The target is the HEPN domain-containing protein from Acidiferrobacter.

Target sequence: MRWFNTARGDLDTARALLGLKRYAPACFHAQQAAEKAFKGLLVATGRLPKTHSIAQLLRELPEDPERHPRLVLAARLDKLYIATRYPDALPEGTDIAEAYDAKDAQEAIAVAEGTLALLQQWGGELGVPTS

Starting minibinder sequence: SEEEERKEKLEYLLEVLENAPDVFNEPEVKIILGIMSKFMTLERLEELVKELKSASLEEQPDTLQIFVGEVLEEADEEEEEEQ

Backbone model:
């Protein structure tokens, strides 16, 4: 429950940042939204992995042949966490603002939106309050 | 030497990143490689290379991202505990 609400908050933030043309931060918050949506579902299964990796969180989900292929795309958001979270680690001559544009932010937000919607619906099937 | 071994590992990791253009754009390749060069010990680079060589080509991008993320999270956690 709390995880899904926080995930929606990150999505709202990502959309606001997109509107301000702040594309790298928008991508980061889209990743955070998806990560929290995965954690919201995993809590319903009695788990709470500490990782930030969506690829690892996906591996912790129950098997579901219909949903898993639709969620694999969210693992591609992991790069956004790595590339945008640690500005002090950037090599000389690297400009994070050049790495992402409006299309990148829009795609990241769309993936996060689809991920949250799918995981909320799945959580409802498992008896987890999603609102 | 350790410098040559590190260079060898980083060159292999660059190939993995460049062979996944649908996952990493060119600026991201440079950013991720730089992070690995600055934050990963030779031992951790060797572990990553071993895992990547045993993984399928489709799995390699996720394997790489998981390792890099874990190294960065460990560094953050250790810093907070010492303070």

Every structure and binding effect described here is a computational prediction, not a measurement.

The first variant puts K30R into the binder's helix 2 and is predicted to bind more weakly than the template, meaning the best design so far, here the starting sequence. K30 only grazes target P91. With arginine, the binder cannot be placed on the target with confidence, a result that so faint a contact does not explain. The mutation is dropped.

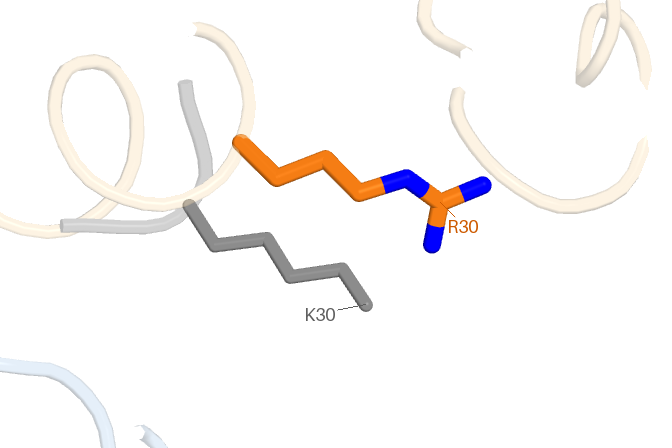
Binder K30R, with no target residue near enough to draw; close-ups show the old side chain in gray, the new one in orange and any target residues in blue. Each close-up shows one of several predicted models, with close polar atoms joined by dashes; a bond that most other predictions lack is treated as absent in the text.

Pairing I31V in helix 2 with Q65N in helix 4 puts the binder behind in the prediction. In the template, I31 rests against target A83, L90 and T94, while Q65 contacts target D78, K79 and I82 and hydrogen-bonds to the K79 backbone. The variant has no reliable bound arrangement. Each mutation removes one carbon, so lost reach is a plausible cause, but their effects cannot be separated. Neither is kept.

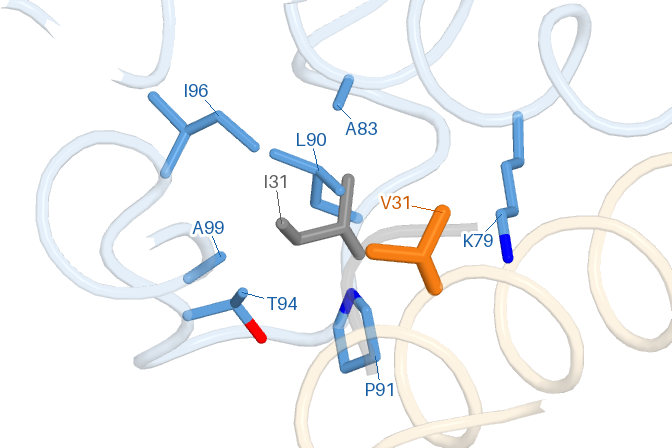
Binder I31V among target K79, A83, L90, P91, T94, I96 and A99.

With M36F, in helix 2, the binder is predicted to bind more weakly. M36 has no consistent contact with the target, and the variant's placement is uncertain, so contacts offer no explanation. A rigid ring might disturb the binder's own packing where flexible methionine fits. M36 stays.

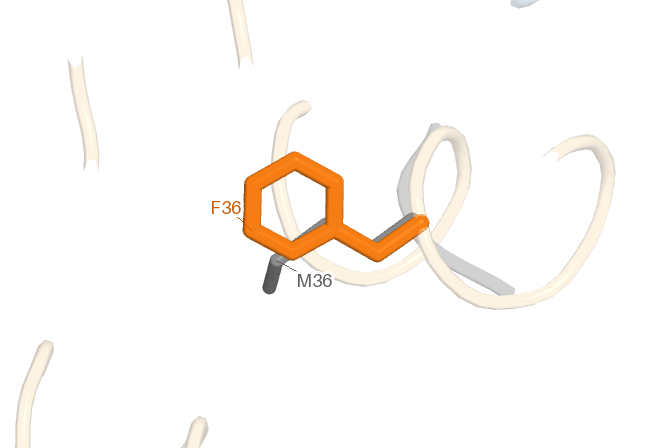
Binder M36F laid onto the earlier design's pose, with no target residue close enough to show.

The binder mutation E28V comes out behind in the prediction. E28, also in helix 2, lies against target K79 and Y100, forming a salt bridge with the lysine and a hydrogen bond with the tyrosine. Valine's short hydrocarbon side chain can make neither bond, which probably explains why no convincing complex emerges. The template retains glutamate.

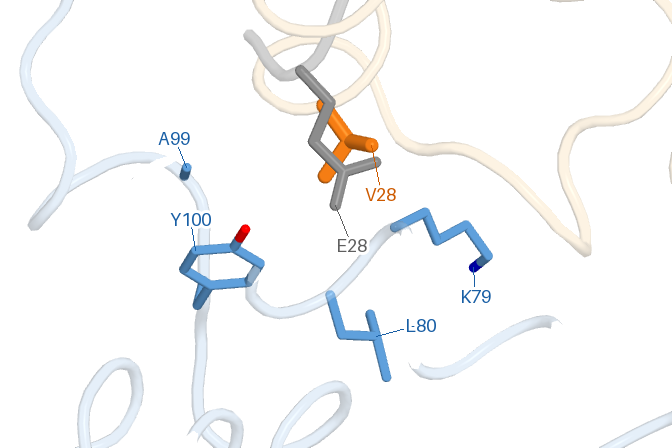
Binder E28V beside target K79, L80, A99 and Y100.

Back at binder position 30, K30L is predicted to bind more weakly and is discarded. As with arginine, the binder finds no dependable position. Both a charged and a hydrophobic replacement have now fallen behind, although lysine's glancing contact with target P91 gives no clear reason to prefer it.

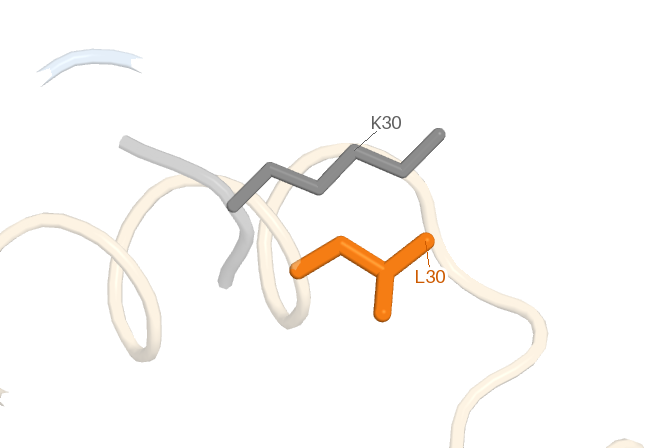
Binder K30L, with no target residue within drawing distance.

E70D, in the binder's helix 4, leaves predicted binding about the same. Glutamate just brushes target Q56, and the shorter aspartate makes no lasting contact. The charge is preserved, and the lost touch apparently contributes little. The template is unchanged.

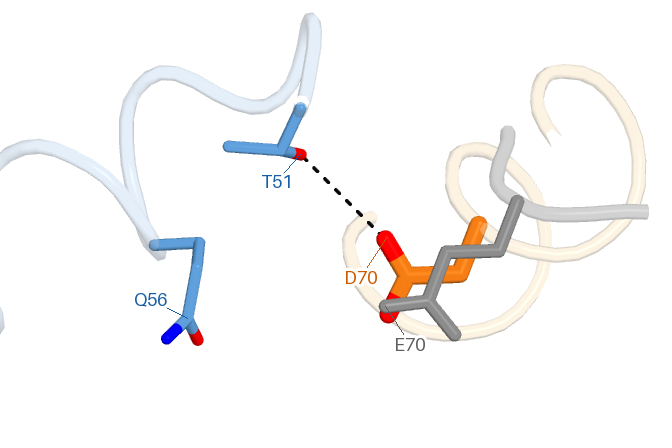
Binder E70D near target T51 and Q56.

One residue earlier in that helix, G69V is predicted to bind more tightly. Glycine, lacking a side chain, scarcely reaches target I82, whereas valine nestles against target H52, S53, Y81 and I82. It seems to fill an empty space, burying nonpolar surface against the rings and the isoleucine. Replacing a flexible glycine may also steady the helix. This variant becomes the template.

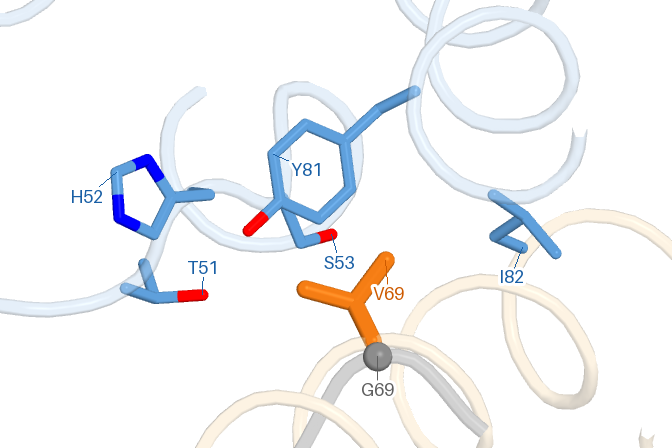
Binder G69V with target T51, H52, S53, Y81 and I82.

Farther along the binder's helix 4, D76E comes out ahead in the prediction. Both acids form a salt bridge with target R85 and a hydrogen bond with target Y86, and only aspartate also packs against that tyrosine. No new contact accounts for the gain, though glutamate's extra carbon may allow the same bonds with less strain. D76E is carried forward alongside G69V.

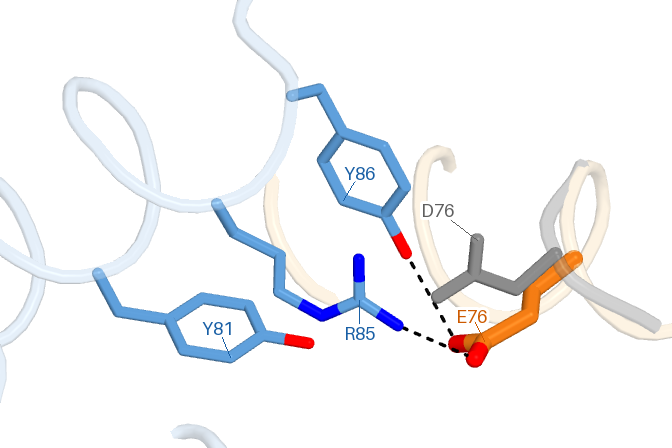
Binder D76E next to target Y81, R85 and Y86.

A variant combining P27K in helix 2 and E80A in helix 4 is predicted to bind more tightly. Binder P27 touches target A99; lysine keeps that contact, adds packing against target E98 and hydrogen-bonds to its backbone. Meanwhile, binder N25 loses its hydrogen bond to the A99 backbone. Binder position 80 has no stable target contact before or after. The visible gains are at position 27, but neither mutation is tested alone, so the credit belongs to the pair. Both enter the template.

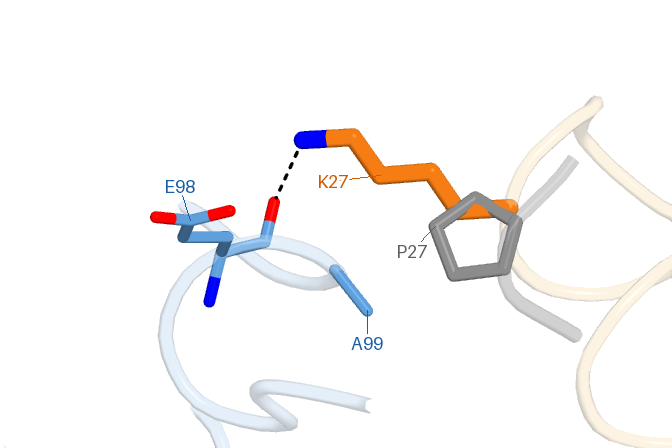
Binder P27K alongside target E98 and A99.

In the binder's helix 1, E5L comes out roughly level in the prediction. Neither glutamate nor leucine engages the target in any sustained way, which is consistent with a large change in chemistry having little effect. The mutation is not adopted.

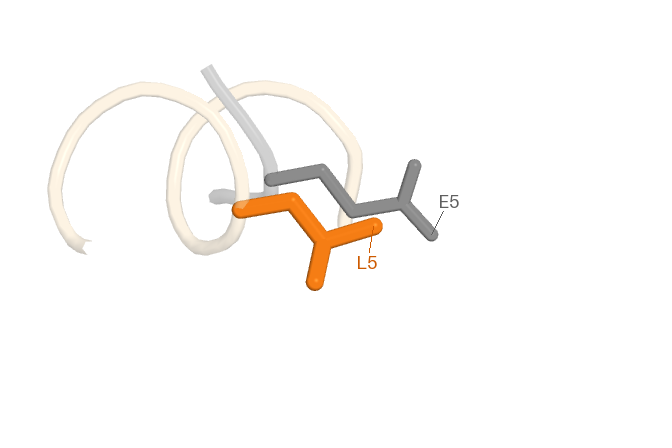
Binder E5L, with no target residue close enough to appear.

I66E, in helix 4, is predicted to bind far more weakly. Binder I66 lies across target A55, Q56 and R59. Glutamate trades that packing for a salt bridge with R59. Elsewhere, binder D62 loses contact with target A55, and binder K27 loses its bond to the target E98 backbone. The charge pair appears to be poor compensation for the nonpolar fit, perhaps because burying a carboxylate means stripping away its water. Isoleucine remains.

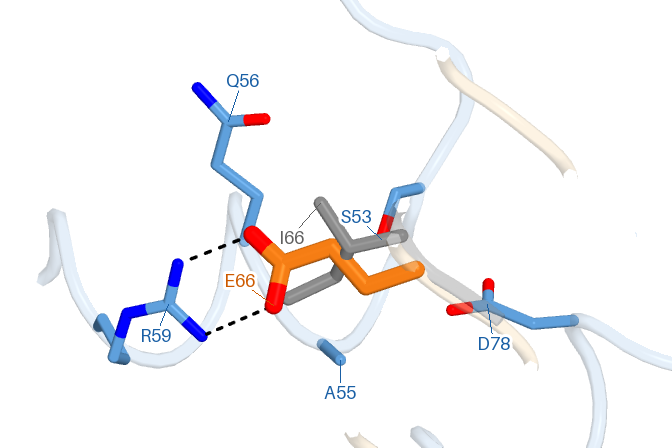
Binder I66E with target S53, A55, Q56, R59 and D78.

The V69H variant comes out far behind in the prediction. Where binder V69 fits among target H52, S53, Y81 and I82, histidine yields no trustworthy model of the complex. Taken with glycine, this suggests a space of limited size: glycine leaves it empty, valine fills it, and a larger, polar ring suits it badly. The template keeps valine.

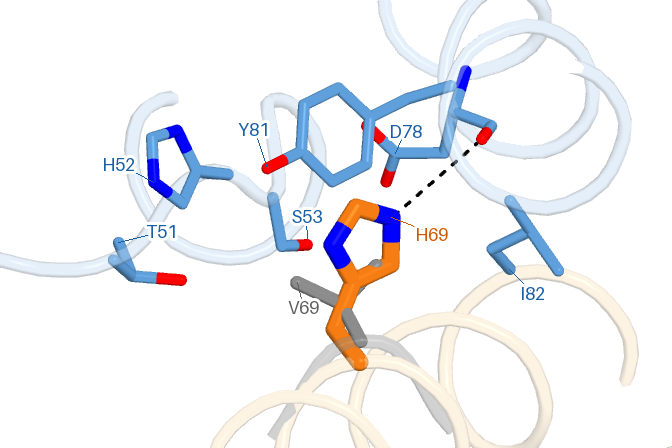
Binder V69H amid target T51, H52, S53, D78, Y81 and I82.

With D62L in helix 4, the binder is predicted to bind more tightly. Aspartate contacts only target A55, while leucine reaches both A55 and A75. Alanines offer methyl groups, so a hydrophobic partner probably suits this patch better than an acid. Binder T63 also gains a hydrogen bond to target R59, although binder I35 loses contact with target I82. D62L joins the template.

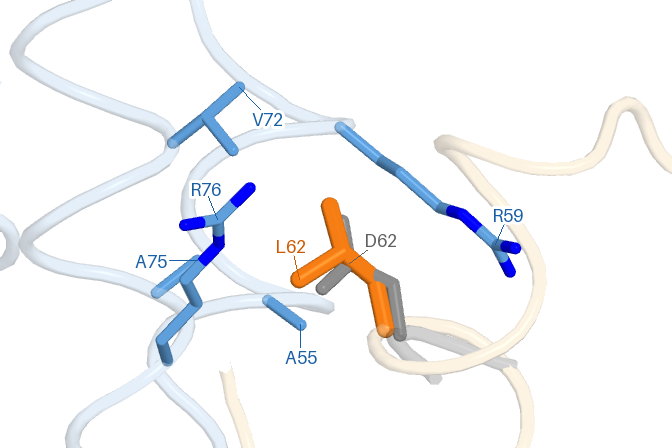
Binder D62L facing target A55, R59, V72, A75 and R76.

Together, the helix 4 mutations L62M and Q65L leave the binder far behind in the prediction. M62 keeps target A55 and exchanges A75 for L58 and V72. Binder Q65 hydrogen-bonds to the backbone of target A75 and K79 and contacts R76, D78 and I82; leucine merely leans on D78 and K79. New packing by binder I35 and V69 does not rescue the variant. Losing the backbone bonds is a plausible cause, but methionine's share is unknown. Both mutations are set aside.

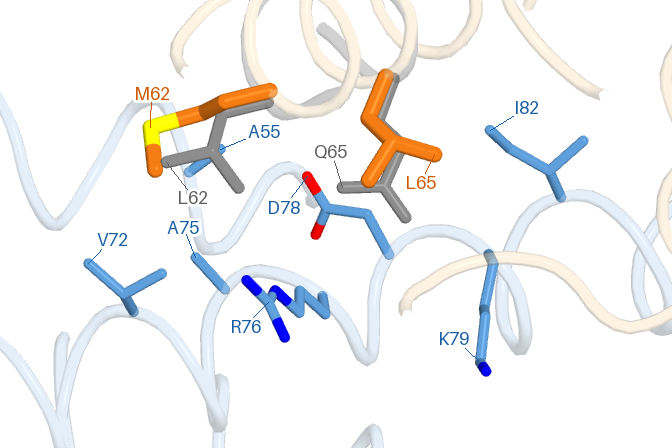
Binder Q65L and L62M with target A55, V72, A75, R76, D78, K79 and I82.

L72R, also in helix 4, is predicted to bind much more weakly. Binder L72 spans target I82 and Y86, whereas arginine retains only Y86. Binder I31 picks up target L90, but the variant is rejected. The surface around I82 seems to need a compact hydrophobic partner, a role that a long, charged side chain fills poorly.

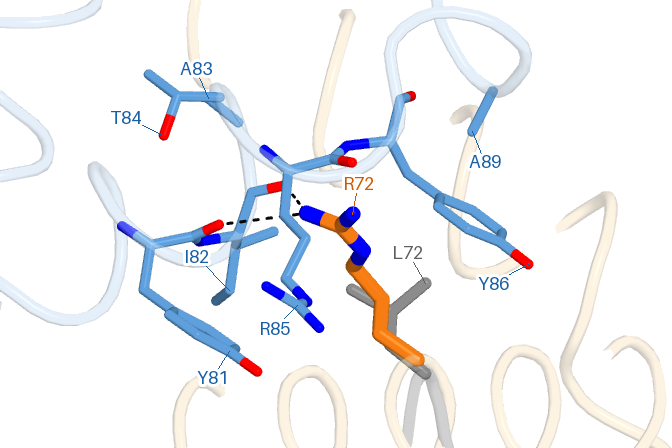
Binder L72R near target Y81, I82, A83, T84, R85, Y86 and A89.

Trimming binder position 66 with I66V puts the variant behind in the prediction. Valine still meets target A55 and Q56 but no longer reaches R59. Gains elsewhere, including a salt bridge from binder K27 to target E98, do not offset the change. The setback is smaller than with glutamate, suggesting that nonpolar character preserves part of the fit and isoleucine's length completes it. I66 stays.

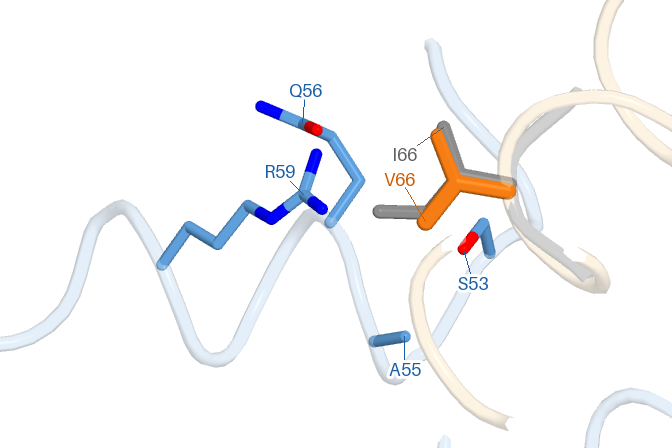
Binder I66V beside target S53, A55, Q56 and R59.

A binder carrying F24I, in the loop before helix 2, and K38R, within that helix, is predicted to bind far more weakly. In the template, F24 rests on target K79 and K38 hydrogen-bonds to the backbone of target D88. The variant's docking is too uncertain to read new contacts from. Losing the flat aromatic face, reshaping the hydrogen-bond donor, or both could be responsible. Neither mutation is retained.

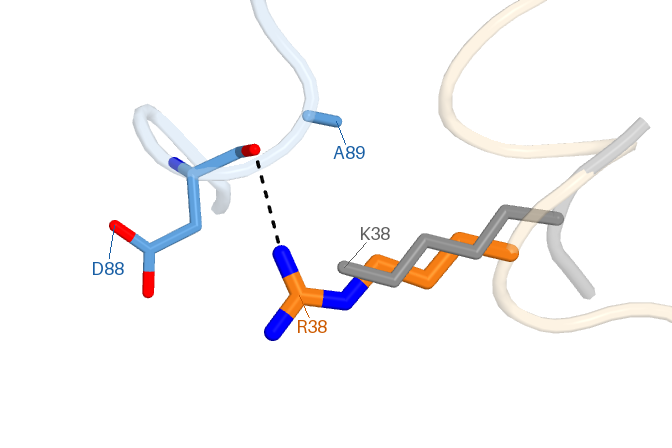
Binder K38R with target D88 and A89.

K27F, in the binder's helix 2, comes out behind in the prediction. Phenylalanine keeps target A99 and adds T94 and I96, but gives up lysine's hydrogen bond to the target E98 backbone. Packing shifts at binder I31, I35 and F39, and binder D22 loses its salt bridge with target R76. The extra hydrophobic contact apparently does not repay these polar losses, and lysine is kept.

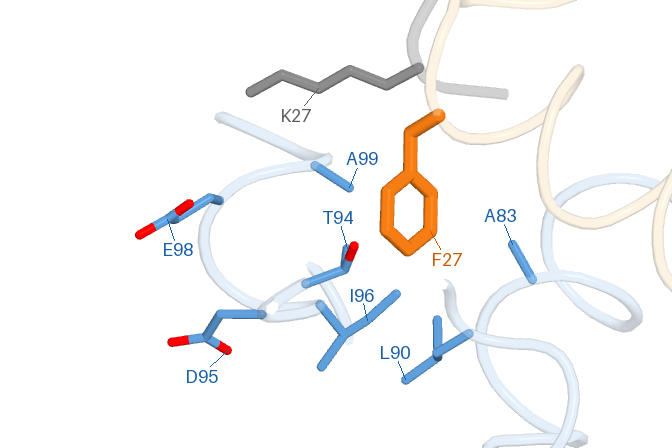
Binder K27F among target A83, L90, T94, D95, I96, E98 and A99.

The best design overall carries P27K, D62L, G69V, D76E and E80A. It is predicted to bind far more tightly than the starting design, and its interface is modelled with confidence.

Final sequence: SEEEERKEKLEYLLEVLENAPDVFNEKEVKIILGIMSKFMTLERLEELVKELKSASLEEQPLTLQIFVVEVLEEAEEEEAEEQ

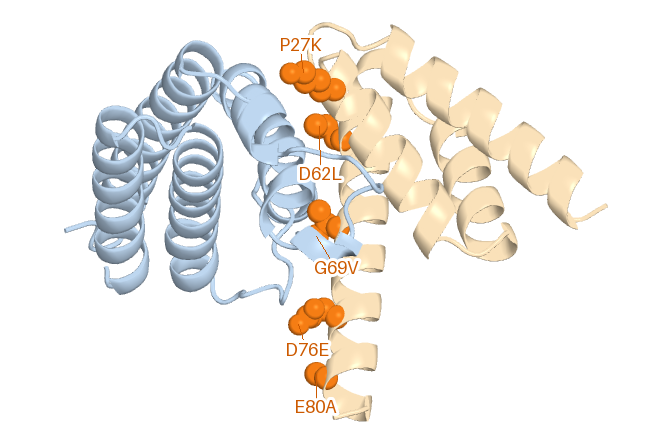
The whole final complex, with the target in pale blue, the binder in pale orange and the side chains that differ from the start as orange spheres.

Against this target, the predictions favor a closely fitted hydrophobic face on the binder's helix 4. Leucine at 62 covers target A55 and A75, and isoleucine at 66 stretches from target A55 to R59. Valine at 69 sits among target H52, S53, Y81 and I82. Binder V68 and L72 also meet I82, with L72 extending to target Y86. Size appears to matter as well as chemistry, since valine is favored at 69 but falls short at 66.

Around that face, the predictions favor polar side chains with specific partners, often in the target's backbone. Binder Q65 bonds to the backbone of target A75 and K79, binder E73 to that of H52, binder K27 to that of E98, and binder K38 to that of D88. The evidence for Q65 and K38 comes only from paired mutations, and E73 is untested. Binder E28 pairs with target K79 and Y100, while the binder loop of D22, V23 and F24 meets target R76 and K79. Glutamate is preferred to aspartate at binder position 76, although the final model shows it only packing against target Y86.

The predictions argue against charged replacements at binder positions 66 and 72, a bulky polar ring at 69, and hydrophobic substitutes for K27 or E28. They also favor leaving binder K30 and M36 alone, even though neither has much contact with the target.